Researcher: The target is a DUF4174 domain-containing protein from Pedobacter: MPILSLLIFVFSFGCYPPQFRDYREVILLAPHKEDATYIRQLQVLKADEKGLAERDIKLSTYFFDEGLPKEQLKLITKPHTFTIILLGKDGGEKYRSHQISSLNTLYKIIDVMPMRRAEMGK

The starting nanobody, numbered sequentially, is: EVQLQASGGGLVQAGGSLRLSCAASGRTGSLYTYAWFRQAPGKEREFVTAINWLFGSTSYTDSVKGRFTISRDNAKNTVYLEMNSLKPEDTAVYYCATVQPYIGKLLRKPEIYDYWGQGTQVTVSS

Computed backbone of the complex, before any changes:
């Protein structure tokens, strides 16, 4: 029974394909919508809509004063603090900062990912 | 906690005009991408138009370009679809949907949208 149960578990686990999204995600956490760091980070992102679109970016924003949805609570490492997080198409965290991040910083991280290199024909 | 109320549908003769409204309520402060989809009987729900008011950009499916205009009223938290030169093939239930800002080629896919309104029927008679 235990050996058969282990084999069933392994086969079931090995049958699941990797869960990939069609987008990468930039998550902004901020104390409130008037937060100065959040506003400046938005201006950075707004400067290159085309570059974000080429990289399939979904931009998600959550404010601590409104409470985060339950599934987003795991993102919090410093409560009530501006945070930018980059998730890959595999849903894995690739980057996190409590400071404003430039587009160049984000693109350097994205553009070396295997899926991104494939998209660019590399 | 987001609710979308679509309204303004009705019966109109070909060549006529309608304005649809999508009023948003609840936790909408970061939902800057709004779209209209439509579903004709026996067909899949299809993309009509979207607006991303964070970037000020709009997108339209080819069959409605020049006839339909998406816009918003930020004070009323309402998105509008002005439909002009309506054709019988525009007959469908129209749905509004919203999501956190999305910047990519998947804007037109229903599965990226987190919140959906009830539909409003648009019927264009010959």
């Amino acid at each position: 029974m235990p050996i058969l149960s282990l084999l069933i578990f392994v086969f079931s686990f090995g049958c699941y394909p990797p869960q990939f999204r069609d987008y990468r995600e930039v998550i902004l956490l901020a104390p409130h919508k008037e937060d100065a760091t959040y506003i400046r980070q938005l201006q950075v992102l707004k400067a290159d809509e085309k570059g974000l679109a080429e990289r399939d970016i979904k931009l998600s924003t959550y404010f601590f004063d409104e409470g985060l949805p339950k599934e987003q609570l795991k993102l919090i490492t410093k409560p009530h603090t501006f945070t930018i997080i980059l998730l890959g198409k595999d849903g894995g965290e690739k980057y996190r900062s409590h400071q404003i991040s430039s587009l160049n910083t984000l693109y350097k991280i994205i553009d070396v990912m295997p899926m991104r290199r494939a998209e660019m024909g590399k | 906690e987001v609710q979308l109320q679509a309204s303004g549908g009705g019966l109109v003769q070909a060549g006529g005009s309608l304005r649809l409204s999508c009023a948003a309520s609840g936790r909408t402060g970061s939902l800057y991408t709004y779209a209209w989809f439509r579903q004709a009987p026996g067909k899949e729900r299809e993309f009509v138009t979207a607006i991303n008011w964070l970037f000020g950009s709009t997108s339209y499916t080819d069959s409605v370009k020049g006839r339909f205009t998406i816009s918003r009223d930020n004070a009323k938290n309402t998105v509008y679809l002005e439909m002009n030169s309506l054709k019988p093939e525009d007959t469908a239930v129209y749905y509004c949907a919203t999501v956190q800002p999305y910047i990519g080629k998947l804007l037109r896919k229903p599965e990226i949208y987190d919140y959906w309104g009830q539909g409003t029927q648009v019927t264009v008679s010959s």

Modeller: All structures and binding effects here are computed predictions, not laboratory measurements.

Researcher: What does F55->S + K105->D do to the nanobody? In CDR2, F55 rests against target K46, E49 and L52; in CDR3, K105 grazes target D56.

Modeller: Predicted affinity is lower, and no reliable pose emerges. Serine gives up a large nonpolar surface, and aspartate may repel target D56. Either could be responsible.

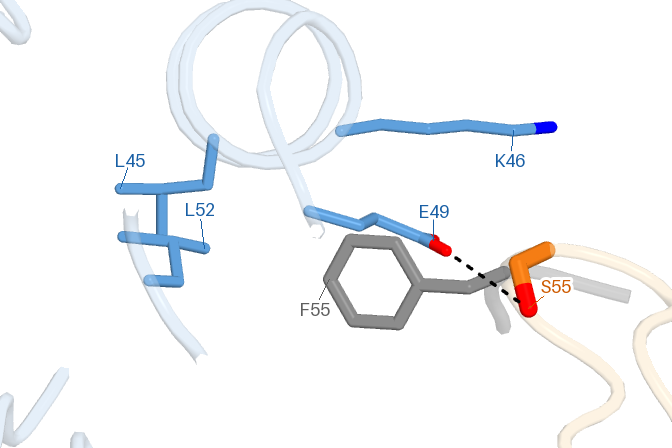
F55->S near target K46, E49 and L52, with the old side chain gray, the new orange and target residues blue. Dashes in these pictures mark polar contacts in a single prediction; the description keeps to bonds found in a majority of the models.

Researcher: And F55->R + V99->L + I103->K? Besides F55, this changes CDR3's V99, which brushes target K58, and I103, which contacts target E49, L52 and A53 and pairs backbones with I57.

Modeller: Computed binding goes down, with the placement uncertain. Two positive charges probably suit the nonpolar patch around target L52 poorly, despite nearby E49.

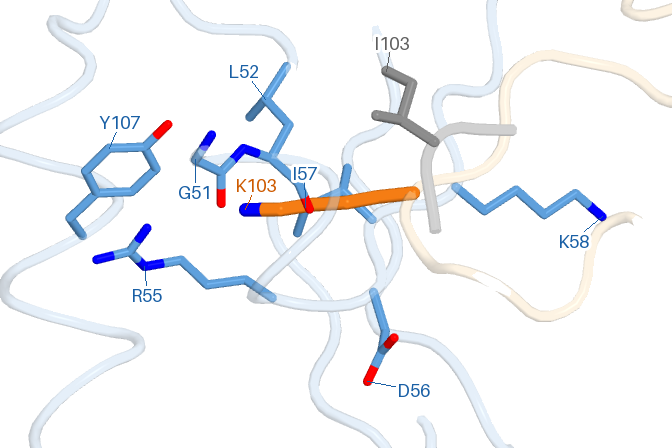
I103->K laid onto the earlier pose, near target L52, D56 and I57.

Researcher: What about L54->H + F55->W? L54, beside F55 in CDR2, leans on target L42 and K46.

Modeller: It comes out behind the starting design in the prediction, without a dependable pose. Histidine is more polar and tryptophan bulkier, so either might fit badly against this helix.

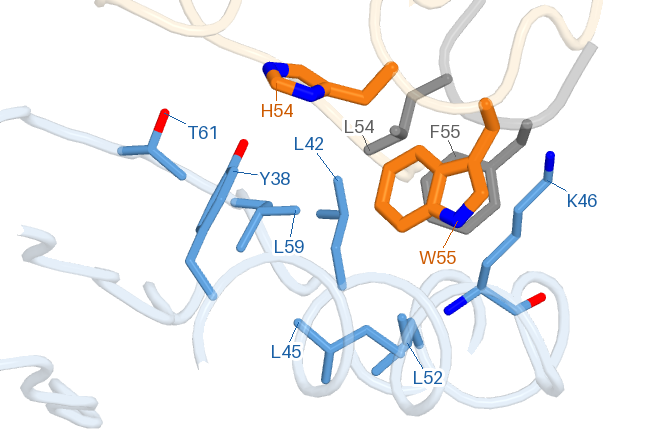
L54->H + F55->W near target L42, L45 and K46.

Researcher: How does Q100->R + I103->G fare? CDR3's Q100 lies against target S60 and T61, hydrogen-bonding to the T61 backbone; I103 covers target L52 and A53.

Modeller: It is predicted to bind worse, and its position is unresolved. Glycine removes the packing side chain and may loosen the loop, while arginine may not reproduce glutamine's hydrogen bond.

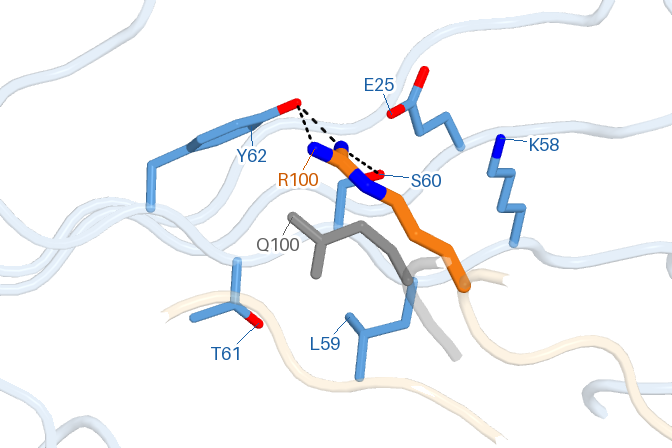
Q100->R near target K58, S60 and T61.

Researcher: Take L54->I + I103->L, at the residues touching target L42 and K46, and E49, L52 and A53, respectively.

Modeller: Predicted affinity increases, making this the best design so far. I54 keeps both contacts and adds a hydrogen bond from its backbone to target K46. L103 packs against target L52, A53 and I57, retaining the backbone pairing. Shifting the branch points plausibly refines the nonpolar fit, though neither replacement can be credited alone.

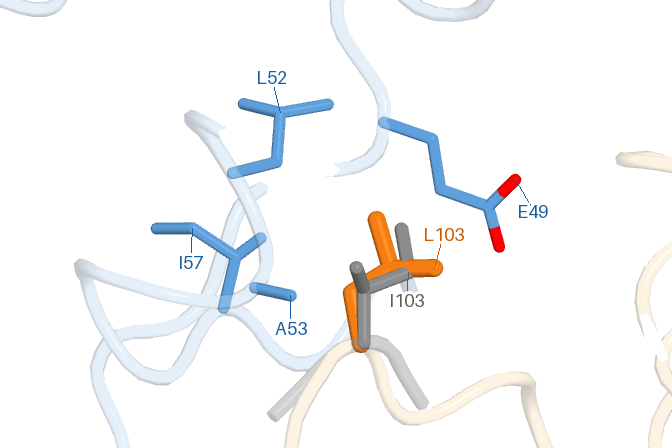
I103->L near target E49, L52, A53 and I57.

Researcher: From there, F55->D + Q100->T + L103->I? F55 now touches target L45, K46 and E49, Q100 still bonds to target T61, and L103 sits on target L52.

Modeller: Computed binding goes down sharply, with no trustworthy pose. Isoleucine at 103 was tolerated at the start, so I suspect the others more: aspartate may repel target E49, and threonine may be too short for glutamine's bond.

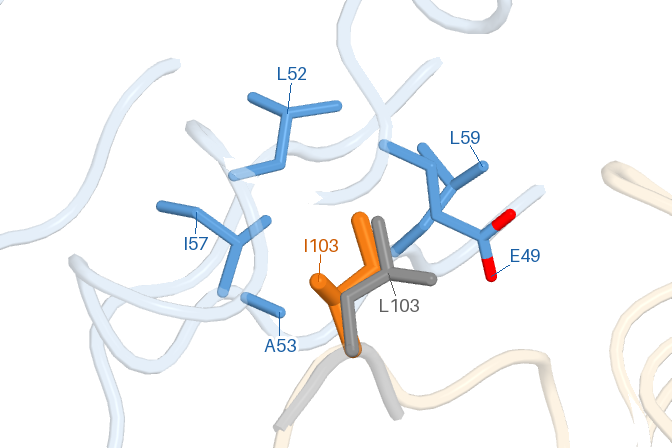
L103->I laid onto the earlier pose, near target L52, A53 and I57.

Researcher: What happens with G29->I + F55->L + Q100->N? CDR1's G29 hardly reaches target F63 and E66; F55 and Q100 contact the target's helix and strand, respectively.

Modeller: It falls far behind in the prediction, and the arrangement is uncertain. Leucine and asparagine keep similar chemistry but are smaller, so lost reach is one possible cause.

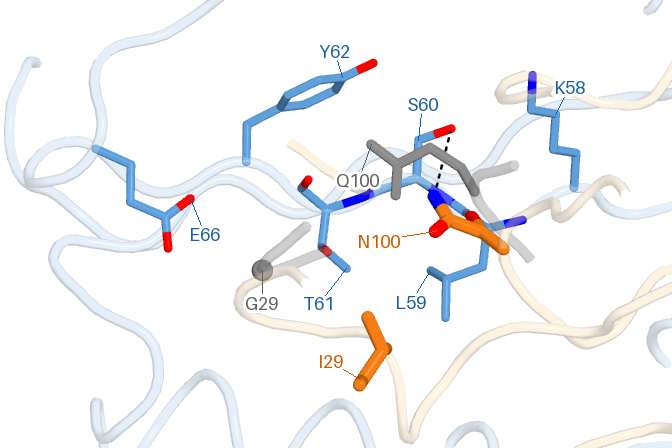
Q100->N + G29->I near target S60, T61 and E66.

Researcher: And F55->L + Y102->N? F55 lies along target K46, and CDR3's Y102 against target Y23 and K58.

Modeller: Predicted affinity is much lower, with no convincing pose. Both rings disappear, and small, polar asparagine probably covers target Y23 and the K58 hydrocarbon chain poorly.

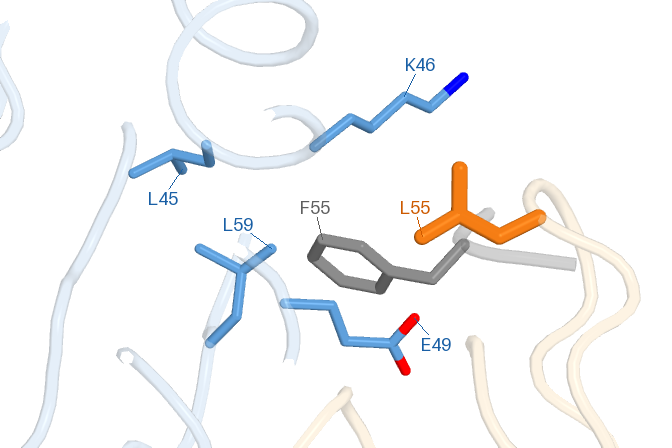
F55->L laid onto the earlier pose, near target L45, K46 and E49.

Researcher: How about R27->L + F55->L + L106->F? Alongside F55's helix contacts, CDR1's R27 hydrogen-bonds to the target G67 backbone, and CDR3's L106 touches target D22 and Y23.

Modeller: It is predicted to bind far worse and has no settled placement. Leucine cannot make arginine's side-chain hydrogen bonds. F55->L also recurs in large losses, suggesting the ring matters, although other replacements always accompany it.

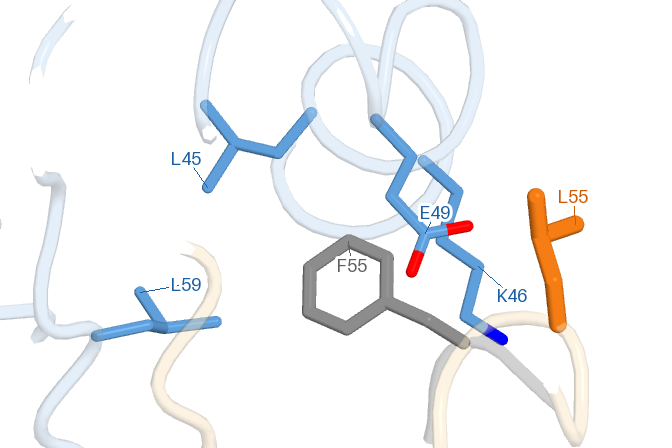
F55->L near target L45, K46 and E49.

Researcher: Consider R27->K + L103->R, replacing the partner of target G67 and the residue covering target L52, A53 and I57.

Modeller: Predicted affinity is about the same, so the best design so far stands. However, the pose differs, and neither new residue holds a steady target contact. This says little about whether arginine fits the original patch.

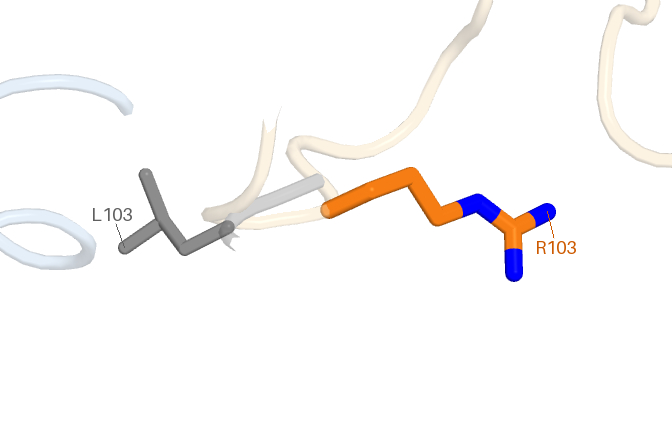
L103->R, with the old binder laid onto the new pose and no target residue close enough to draw.

Researcher: What of P101->V + L103->G + L106->R? CDR3's P101 packs and pairs backbones with target L59; the leucines touch target L52 and Y23, respectively.

Modeller: Predicted affinity decreases, and the pose is unreliable. Losing proline while adding glycine may make the loop too flexible, and both leucines' packing is put at risk.

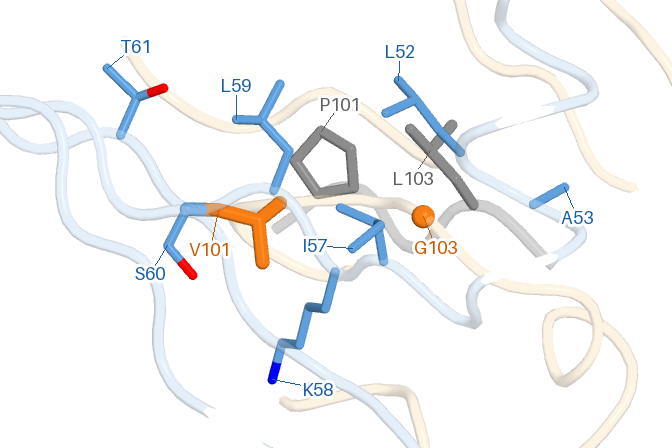
L103->G + P101->V near target L52, I57 and L59.

Researcher: And F55->Q + Q100->M, at the residues meeting target L45, K46 and E49, and S60 and T61?

Modeller: Computed binding goes down steeply, leaving no clear pose. The pair puts a polar group where a ring packed and a nonpolar one where an amide bonded, probably mismatching both sites.

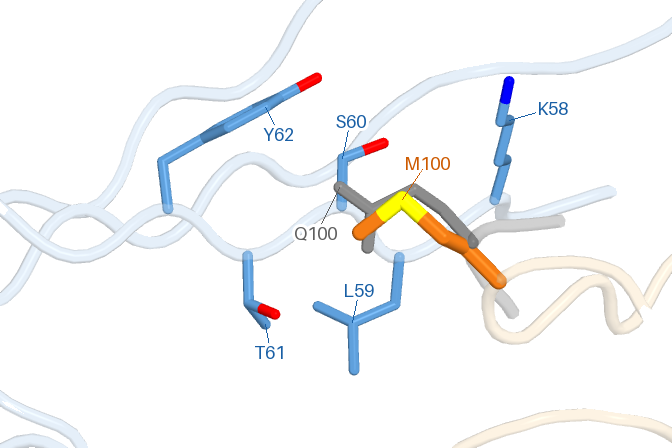
Q100->M near target S60, T61 and Y62.

Researcher: What does G29->F + Y32->Q + Y102->F give? G29 skims target F63 and E66, CDR1's Y32 skims target Y38 and F63, and Y102 contacts target Y23 and K58.

Modeller: It comes out far ahead in the prediction and becomes the best design so far. F29 packs against target K33 and F63, F102 keeps tyrosine's contacts, and Q32 makes no lasting contact. Binder S30 stops packing against target T61. The added surface at 29 is a plausible cause, but it isn't isolated.

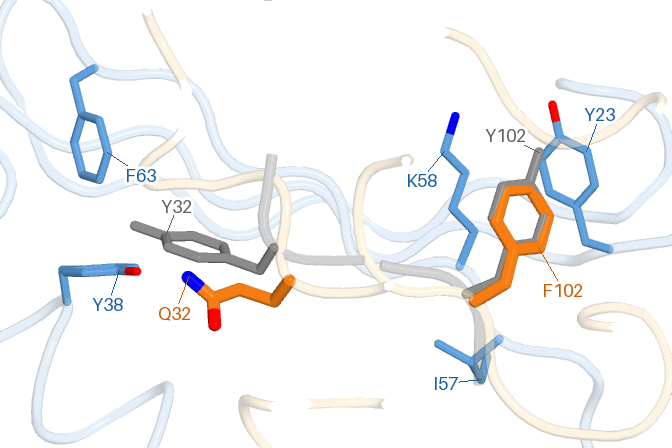
Y102->F + Y32->Q near target Y23, Y38, K58 and F63.

Researcher: Building on that, F29->W + F102->I? The rings touch target K33 and F63, and Y23 and K58, respectively.

Modeller: Predicted affinity is higher, so both are carried forward. W29 keeps the same partners, perhaps covering them more fully, and binder S30 regains target T61. Yet I102 retains only target K58, binder L103 loses its backbone bond to target I57, and binder E111 approaches the like-charged target D22. The contacts don't fully explain the gain.

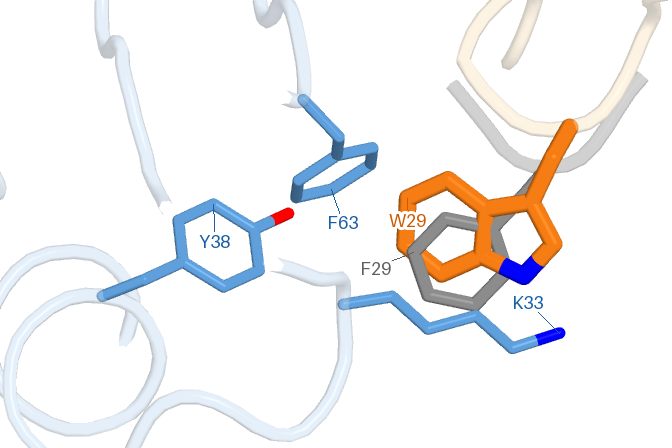
F29->W near target K33, Y38 and F63.

Researcher: How about I54->L + I102->G + L106->I? I54 touches target L42 and K46, I102 target K58, and L106 target D22, Y23 and D56.

Modeller: It is predicted to bind much worse, with no credible pose. Leucine at 54 was tolerated earlier, so glycine's missing side chain or the altered branching at 106 seems likelier to matter.

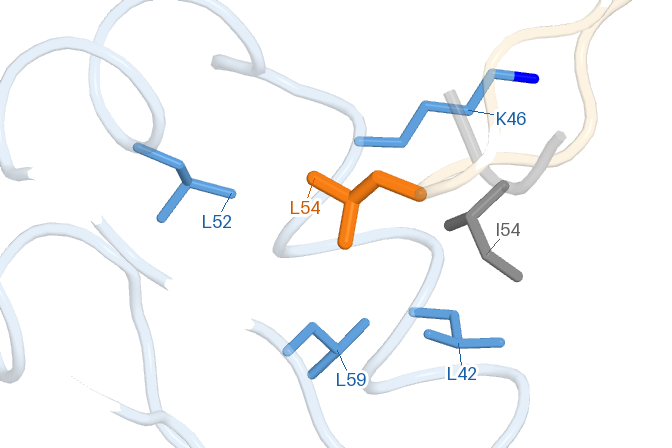
I54->L near target L42, K46 and L52.

Researcher: And P101->L + K105->M + L106->K? P101 pairs with target L59, K105 now forms a salt bridge with target D56, and L106 lies against target D22, Y23 and D56.

Modeller: Predicted affinity decreases greatly. L101 preserves the L59 contacts, but M105 loses the bridge, and K106 packs only against target D22 while nearing positive target K89. Binder W29 and S30 stop packing against target K33 and T61. New hydrogen bonds, from binder N52 to target E49 and binder L103 to target I57, apparently cannot offset the poorer charge matching and packing.

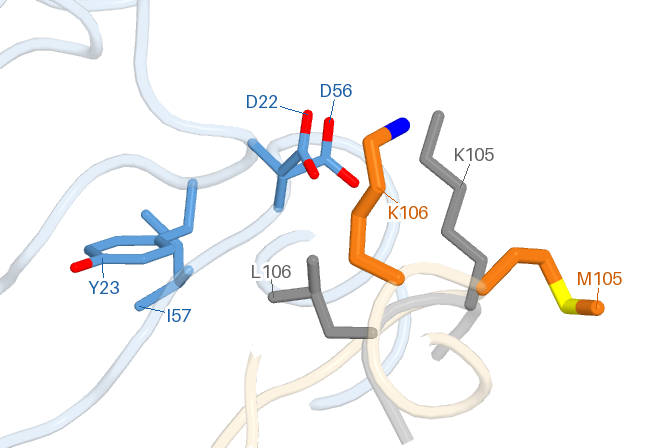
L106->K + K105->M near target D22, Y23 and D56.

Researcher: Which design is best overall?

Modeller: The one carrying G29->W + Y32->Q + L54->I + Y102->I + I103->L. It has a confidently modelled interface and is predicted to bind far better than the start: EVQLQASGGGLVQAGGSLRLSCAASGRTWSLQTYAWFRQAPGKEREFVTAINWIFGSTSYTDSVKGRFTISRDNAKNTVYLEMNSLKPEDTAVYYCATVQPILGKLLRKPEIYDYWGQGTQVTVSS

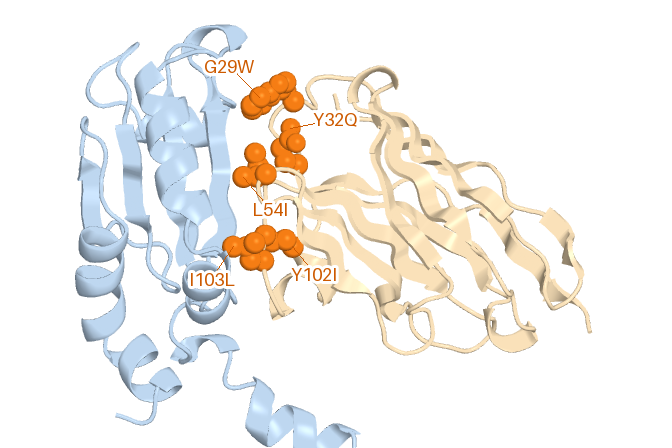
The final complex, with the target pale blue, the binder pale orange and side chains differing from the start as orange spheres.

Researcher: So what does this target want from a binder?

Modeller: The predictions favor nonpolar cover for its helical surface: binder I54, F55 and L103 against target L42, K46, E49, L52 and A53. Along the target's strand, they favor P101 pairing with L59, Q100 bonding to the T61 backbone, and a hydrophobic residue at 102, not necessarily aromatic, against K58. A large aromatic at 29 suits target K33 and F63, and leucine at 106 suits target Y23.

Around that core, binder R27, K105 and K109 form salt bridges with target E66, D56 and D22, and binder S57 hydrogen-bonds to target E49.

The predictions discourage replacing F55 or Q100, putting glycine at 102 or 103, removing the charge at 105, and adding one at 106. Because the replacements always came in groups, these preferences remain inferences.